A binder for the high-potential iron-sulfur protein of Allochromatium vinosum has to recognize a chemically mixed surface. At the site considered here, a short helix and several loops place hydrophobic side chains beside charges, hydroxyls and backbone groups, and any polar group that is covered must give up some of its water.

The target sequence was: SAPANAVAADDATAIALKYNQDATKSERVAAARPGLPPEEQHCANCQFMQADAAGATDEWKGCQLFPGKLINVNGWCASWTLKAG

The starting binder was a nanobody (VHH): EVQLVESGGGLVQAGGSLRLSCAASGFTSSYLLEYWYRQAPGKQRVVVASILSSGSTVYSNSVKGRFTISRDNAKNTVYLQMNSLKPEDTAVYYCARLDISDGEADYHWGQGTQVTVSS

Backbone model:
């Protein structure tokens, strides 16, 4: 289940960035962000994901765009940026 | 019209430095993220540095410690200071910007500036 500090569906930043905790339901195909085919894009491979956030689990990690909150690693938002190696 | 214009590229010897600039004009919305990407010959375009509107910065491992992204809000300009340049840094460098306007993400790219690092 989602942790208490998961990004809420009504979060203003989440709405603006079209965040969805299930990337398969997101607008990633239309956004066509560079670096991977849209179907491979998710928070787990995003530049802004933070593995060491307070309360993080394998499924729920931090994100620099949502301070103090957790995103689902299988999610996606409009700021998705392929993590630079 | 909206524009991102890169400048500051050129030919430099290994170990040298360059400073790239990306001047933004015509934008009426607030930015959320600004980026520097690069594309080496035969390779895909990859991000090297990002700056969030909060001022937080993120770097690829290959440039961390050598490159610095910064922003001058008054000039609406983002910079990439590139130090200790290596031949593998040779690429076209692009700036990019993500705006949020009326609840929609809007992505913009510059035309690119060539950086060539000779040994």
């Amino acid at each position: 289940s989602a942790p208490a500090n998961a990004v809420a569906a009504d979060d203003a930043t989440a709405i603006a960035l079209k965040y969805n905790q299930d990337a398969t339901k997101s607008e990633r195909v239309a956004a066509a962000r560079p670096g991977l085919p849209p179907e491979e894009q998710h928070c787990a491979n995003c530049q802004f994901m933070q593995a060491d956030a307070a309360g993080a689990t394998d499924e729920w990690k931090g994100c620099q765009l949502f301070p103090g909150k957790l995103i689902n690693v299988n999610g996606w938002c409009a700021s998705w940026t392929l993590k630079a190696g | 019209e909206v524009q991102l214009v890169e400048s500051g590229g050129g030919l430099v010897q290994a170990g040298g430095s360059l400073r790239l600039s990306c001047a933004a004009s015509g934008f009426t919305s607030s930015y959320l993220l600004e980026y520097w990407y690069r594309q080496a010959p035969g390779k895909q375009r990859v991000v090297v540095a990002s700056i969030l509107s909060s001022g937080s910065t993120v770097y690829s491992n290959s440039v961390k410690g050598r490159f610095t992204i910064s922003r001058d809000n008054a000039k609406n300009t983002v910079y990439l200071q590139m130090n200790s340049l290596k031949p593998e840094d040779t690429a076209v460098y692009y700036c990019a910007r993500l705006d949020i306007s009326d609840g929609e993400a809007d992505y913009h790219w510059g035309q690119g500036t060539q950086v060539t690092v000779s040994s």

All structures and outcomes described here were computed from models of the interface, and none was measured. Residues are numbered sequentially along each chain, not by an antibody scheme. Each design was made from the best one so far, the incumbent, and compared with it.

The first design carried V58K+L98Q+A105E. In CDR2, Val58 had rested against target Gln47 and Phe48, while in CDR3 Leu98 lay on target Ser79 and Ala105 grazed Ala78. This design was predicted to bind far more tightly and became the incumbent. Gln98 hydrogen-bonded to target Ser79 and the backbone of Ala78. Glu105 formed salt bridges with target Lys18 and Arg33, along with a backbone-to-backbone hydrogen bond to Ala16. Lys58 stayed on target Gln47, although the binder lost some packing on Phe48. Supplying partners for the target's polar groups probably drove the gain, but this comparison could not divide the credit.

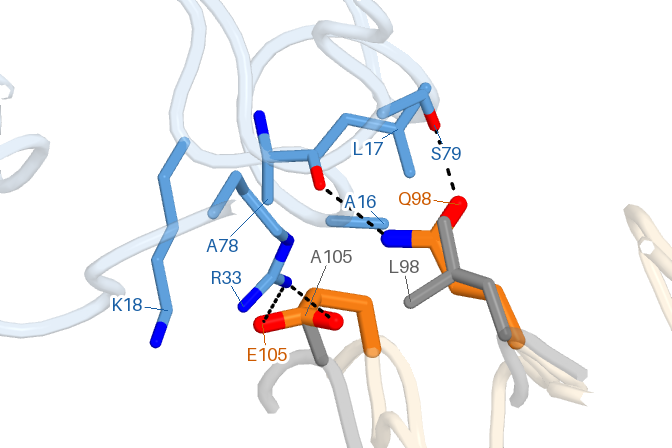
A105E and L98Q, with old side chains in gray and new ones in orange, beside target Ala16, Lys18, Arg33, Ala78 and Ser79 in blue. Here and below, any dashes link polar atoms that lie close in one sampled model; only those that persist from model to model count as bonds in the text.

S54D altered a CDR2 serine that had no persistent contact with the target. Predicted binding was slightly tighter, and the substitution was kept. Asp54 found no steady partner either, and binder Leu52 lost its packing on target Phe48, so the contacts did not explain the small gain.

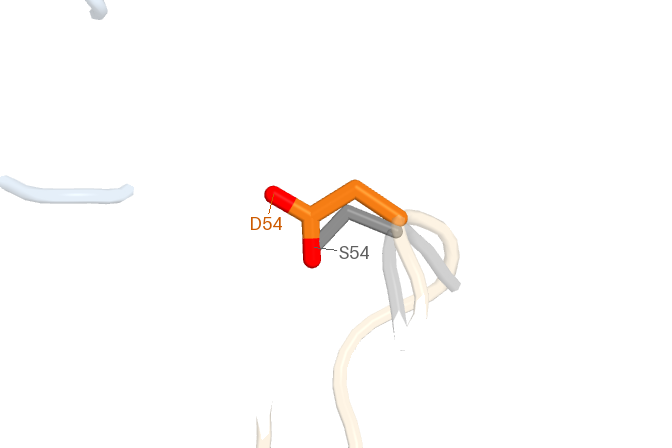
S54D, with no target residue near enough to be drawn.

G103V+E105Q+Y107W changed CDR3. In the incumbent, Gly103 skimmed target Ile15 and Ala16, Glu105 paired with Arg33 and lay against Ala78, and Tyr107 leaned on Arg33. By the model, the variant was far less likely to bind, and it was set aside. It could not be placed reliably on the target, so no new contacts could be assigned. Removing the charge of Glu105 was a plausible cause, as was the added bulk at either of the other positions.

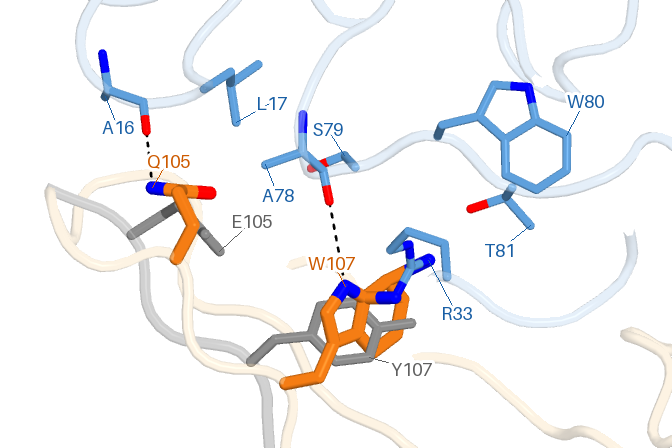
E105Q and Y107W, shown with target Ala16, Leu17, Arg33 and Ala78 through Thr81.

Next came K58P+Q98L+E105A. Lys58 had touched target Gln47 and Phe48, Gln98 had hydrogen-bonded to Ala78 and Ser79, and Glu105 had held its salt bridge to Arg33. The model rated this design much less likely to bind, and the incumbent stood. Again no dependable arrangement of the complex emerged. Restoring the starting residues at 98 and 105 presumably removed their polar links, while proline, which lacks a backbone NH, may also have disturbed the CDR2 strand.

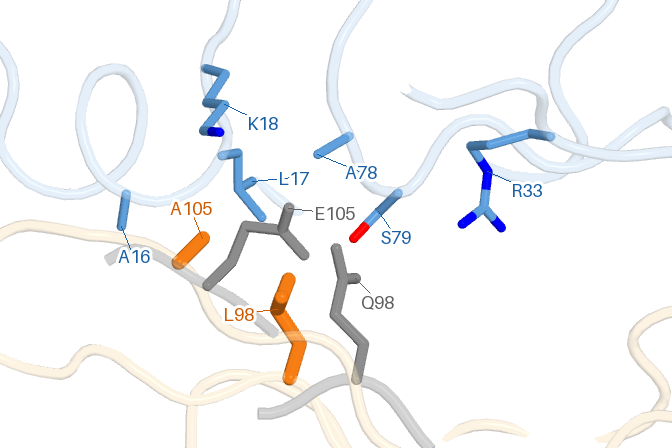
E105A and Q98L, shown with target Ala16, Lys18, Arg33, Ala78 and Ser79.

Y35Q+G103F replaced a CDR1 tyrosine that packed against and hydrogen-bonded to target Thr81, together with the glycine at the edge of target Ile15 and Ala16. The pair was predicted to bind slightly more tightly, and both substitutions were carried forward. Gln35 preserved the hydrogen bond to Thr81, and Phe103 settled on Ala12 and Ile15 of the target helix. Binder Leu32, Leu52 and Glu105 also gained packing. Covering the helix's nonpolar face may have outweighed the loss of the tyrosine ring, though neither substitution was made alone.

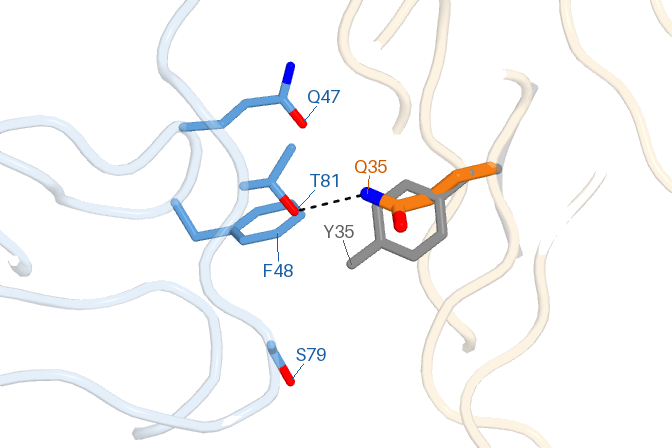
Y35Q among target Gln47, Phe48, Ser79 and Thr81.

F103D put a carboxylate in place of the ring lying on target Ala12 and Ile15. Modelled binding was far weaker, so Phe103 stayed. Asp103 left that patch and only brushed target Lys18, and contacts shifted elsewhere, including the loss of a hydrogen bond from binder Ser56 to target Gln64. Since an earlier incumbent had done nearly as well with glycine here, the cost probably went beyond lost packing and reflected a charge placed beside a nonpolar surface.

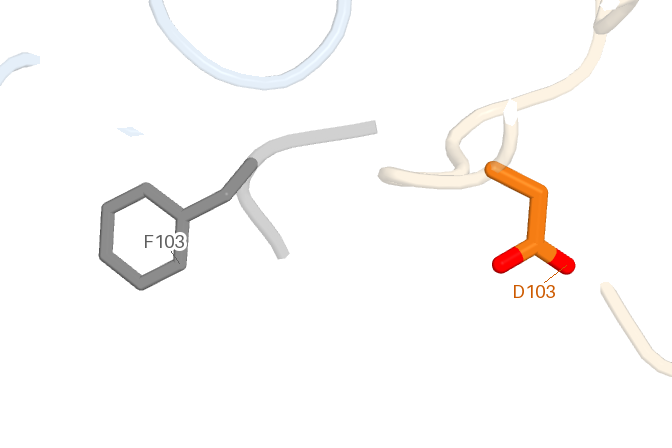
F103D, with the old binder laid onto the new pose and no target residue close enough to be drawn.

Q35S shortened the side chain that hydrogen-bonded to target Thr81. The design was predicted to bind more weakly and was not retained. Ser35 made no lasting contact, and the hydrogen bonds from binder Ser50 to target Gln47 and from binder Glu105 to target Ala16 also disappeared. Tyrosine and glutamine had both reached Thr81, which suggested that serine had suitable chemistry but too little length.

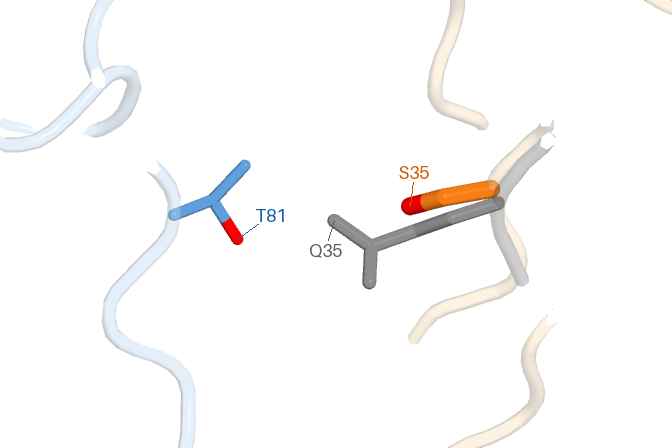
Q35S and target Thr81.

In L32V+L33H+E104V, the residues replaced were Leu32, which lay against target Leu17 and Leu65, its CDR1 neighbor Leu33, which lay against Phe48, and Glu104, which scarcely reached Ala16. Computed binding weakened greatly, leaving the incumbent in place. The nanobody adopted a different pose, in which His33 touched target Leu82 and hydrogen-bonded to the backbone of Lys83, while neither valine had a steady partner. The leucines may have helped to locate the binder on the target's hydrophobic side chains, but their effects were not separated from that of E104V.

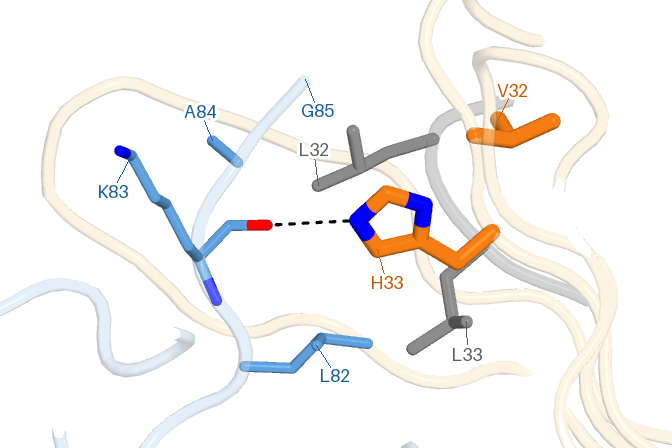
L33H and L32V near target Leu82 through Gly85, with the old binder laid onto the new pose.

E105V exchanged the glutamate that bridged target Lys18 and Arg33, bonded to the Ala16 backbone and packed against Ala16, Leu17 and Ala78. The prediction was for much weaker binding, and Glu105 was retained. Val105 still touched Leu17 and Ala78, but the salt bridges and the backbone hydrogen bond were gone. Because this substitution came alone, it gave good grounds to infer that nonpolar packing could not stand in for a carboxylate beside these basic residues.

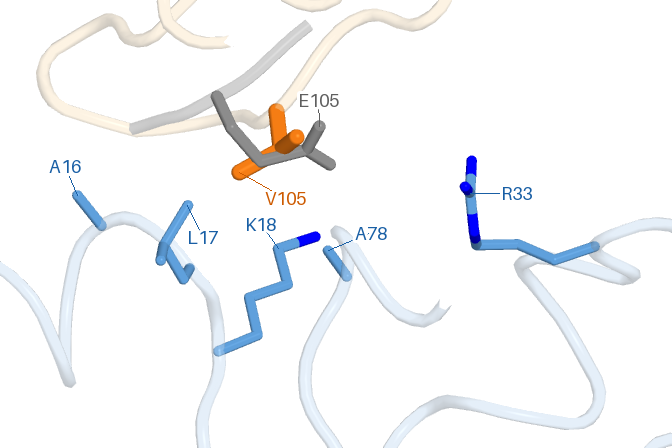
E105V with target Ala16, Leu17, Lys18, Arg33 and Ala78.

Q98W+E104D changed the glutamine bonded to target Ala78 and Ser79 and the glutamate in marginal contact with Ala16. This design was predicted to bind far more weakly and was dropped. Trp98 packed against target Ala16, Leu17 and Ala78 without the glutamine's hydrogen bonds, and Asp104 had no stable contact. Binder Ile100 also lost target Leu17. The indole may have crowded its neighbors while leaving polar groups unpaired, although a contribution from E104D could not be excluded.

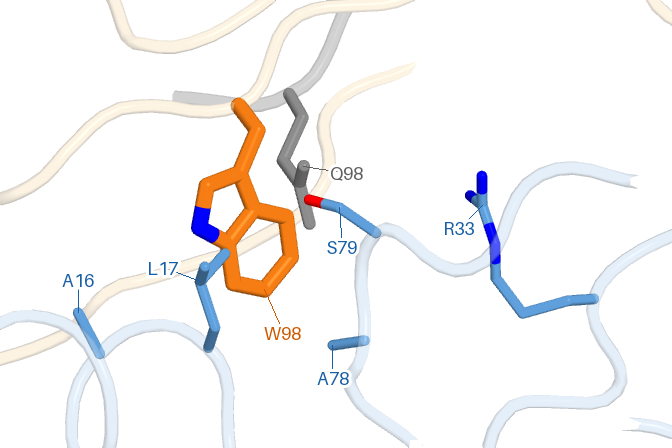
Q98W with target Ala16, Leu17, Arg33, Ala78 and Ser79.

K58P+E104R+Y107F acted on Lys58, which rested on target Gln47, Glu104, which grazed Ala16, and Tyr107, which lay along Arg33. The model made binding far less likely, and none of the substitutions was kept. The binder sat differently, with Pro58 on target Leu65 and Pro67, Arg104 on Ala31 and Phe107 on Phe48. A strand distorted by proline or a new positive charge near the target's basic residues could have disfavored the earlier pose, but the contacts did not single out a cause.

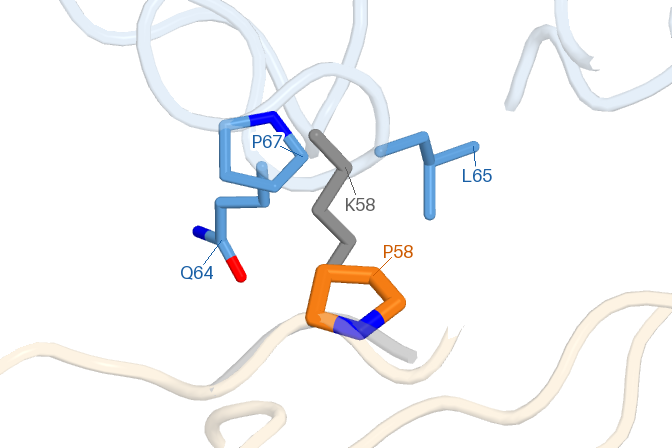
K58P near target Gln64, Leu65 and Pro67, with the old binder laid onto the new pose.

Q98L, made alone, returned the starting leucine to the position that hydrogen-bonded to target Ser79 and the Ala78 backbone. Predicted binding fell steeply, and Gln98 remained. Leu98 still lay against Ser79 but formed neither hydrogen bond. Binder Ile100 came away from target Ala16 and Leu17, and binder Glu105 now sat near the like charge of target Glu27. As leucine and glutamine are similar in size, the amide appeared to be what mattered, perhaps partly by holding CDR3 in register.

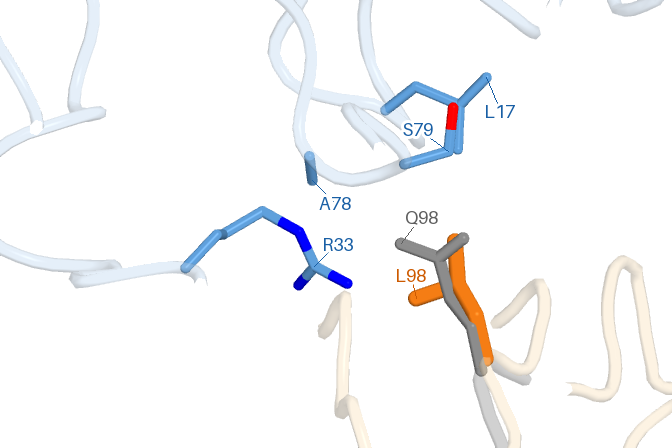
Q98L with target Leu17, Arg33, Ala78 and Ser79.

E104M+Y107E replaced the glutamate at the fringe of target Ala16 and the tyrosine resting on Arg33. The design was expected to bind much more weakly and did not displace the incumbent. Met104 touched target Lys18, and Glu107 formed a salt bridge with Arg33, which also gained hydrogen bonds to binder Gln35 and Tyr37. However, binder Gln98 lost its bonds to Ala78 and Ser79. The new network around the arginine seemed to have formed at the expense of more valuable interactions.

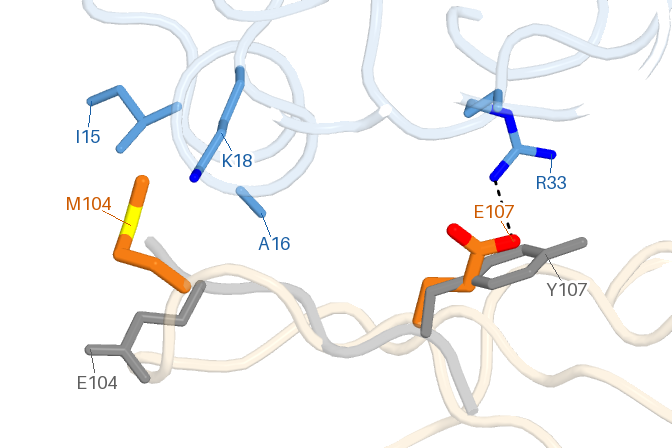
E104M and Y107E with target Ile15, Ala16, Lys18 and Arg33.

D54H+Y59F+E105Y altered Asp54, in faint contact with target Gln64, Tyr59, in faint contact with Gln47 and Ala84, and Glu105, the partner of Lys18 and Arg33. Binding was predicted to be far weaker, and the design was discarded. His54 hydrogen-bonded to the target's Gln64 backbone, and Phe59 merely brushed Gln47. Tyr105 packed against target Lys18, Glu27, Ala30 and Ala31 and hydrogen-bonded to Glu27. These additions probably failed to repay the lost salt bridges, in keeping with E105V, though the other substitutions may have contributed.

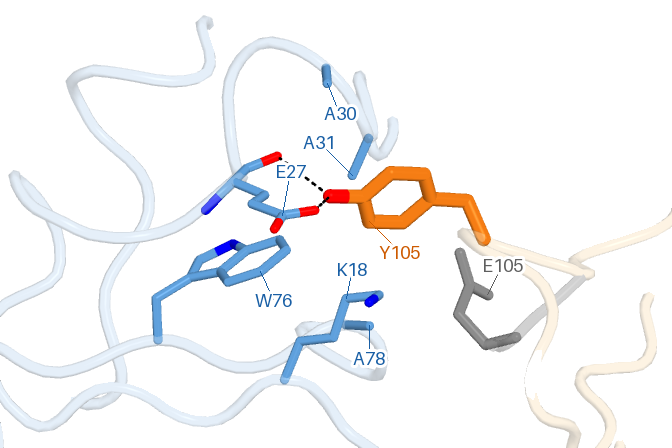
E105Y near target Lys18, Glu27, Ala30 and Ala31, with the old binder laid onto the new pose.

The best design overall was the fifth, which differed from the start by Y35Q+S54D+V58K+L98Q+G103F+A105E. It was predicted to bind far more tightly than the starting nanobody, and its interface was modelled with confidence.

Its sequence was: EVQLVESGGGLVQAGGSLRLSCAASGFTSSYLLEQWYRQAPGKQRVVVASILSDGSTKYSNSVKGRFTISRDNAKNTVYLQMNSLKPEDTAVYYCARQDISDFEEDYHWGQGTQVTVSS

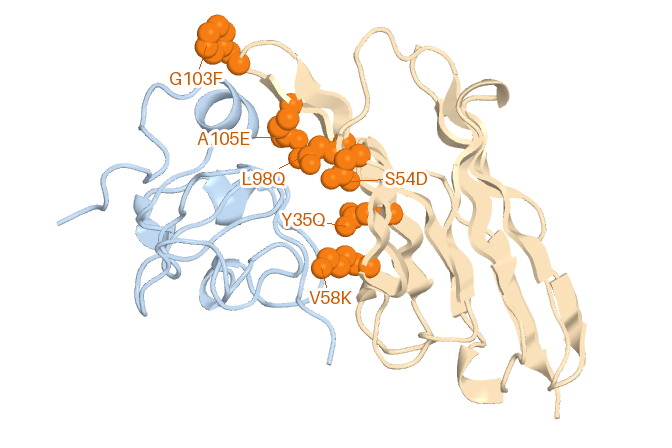
The whole final complex, with the target in pale blue, the binder in pale orange and the side chains that differ from the start as orange spheres.

For this target, the predictions favored a binder anchored by polar residues in CDR3: a glutamine at 98 to pair with target Ser79 and the Ala78 backbone, and a glutamate at 105 to meet Lys18 and Arg33. They also favored a hydrogen-bonding side chain at binder position 35 long enough to reach target Thr81, and a nonpolar ring at 103 over Ala12 and Ile15. Support for keeping binder Leu32 and Leu33 on target Leu17, Leu65 and Phe48, and binder Tyr107 on Arg33, came only from combined substitutions. Binder Asp54 added little, and the value of Lys58 was never isolated. The things to avoid, by the model, were hydrophobic or aromatic replacements at 98 and 105, a carboxylate at 103, a short side chain at 35, and new contacts gained by disrupting the polar anchors.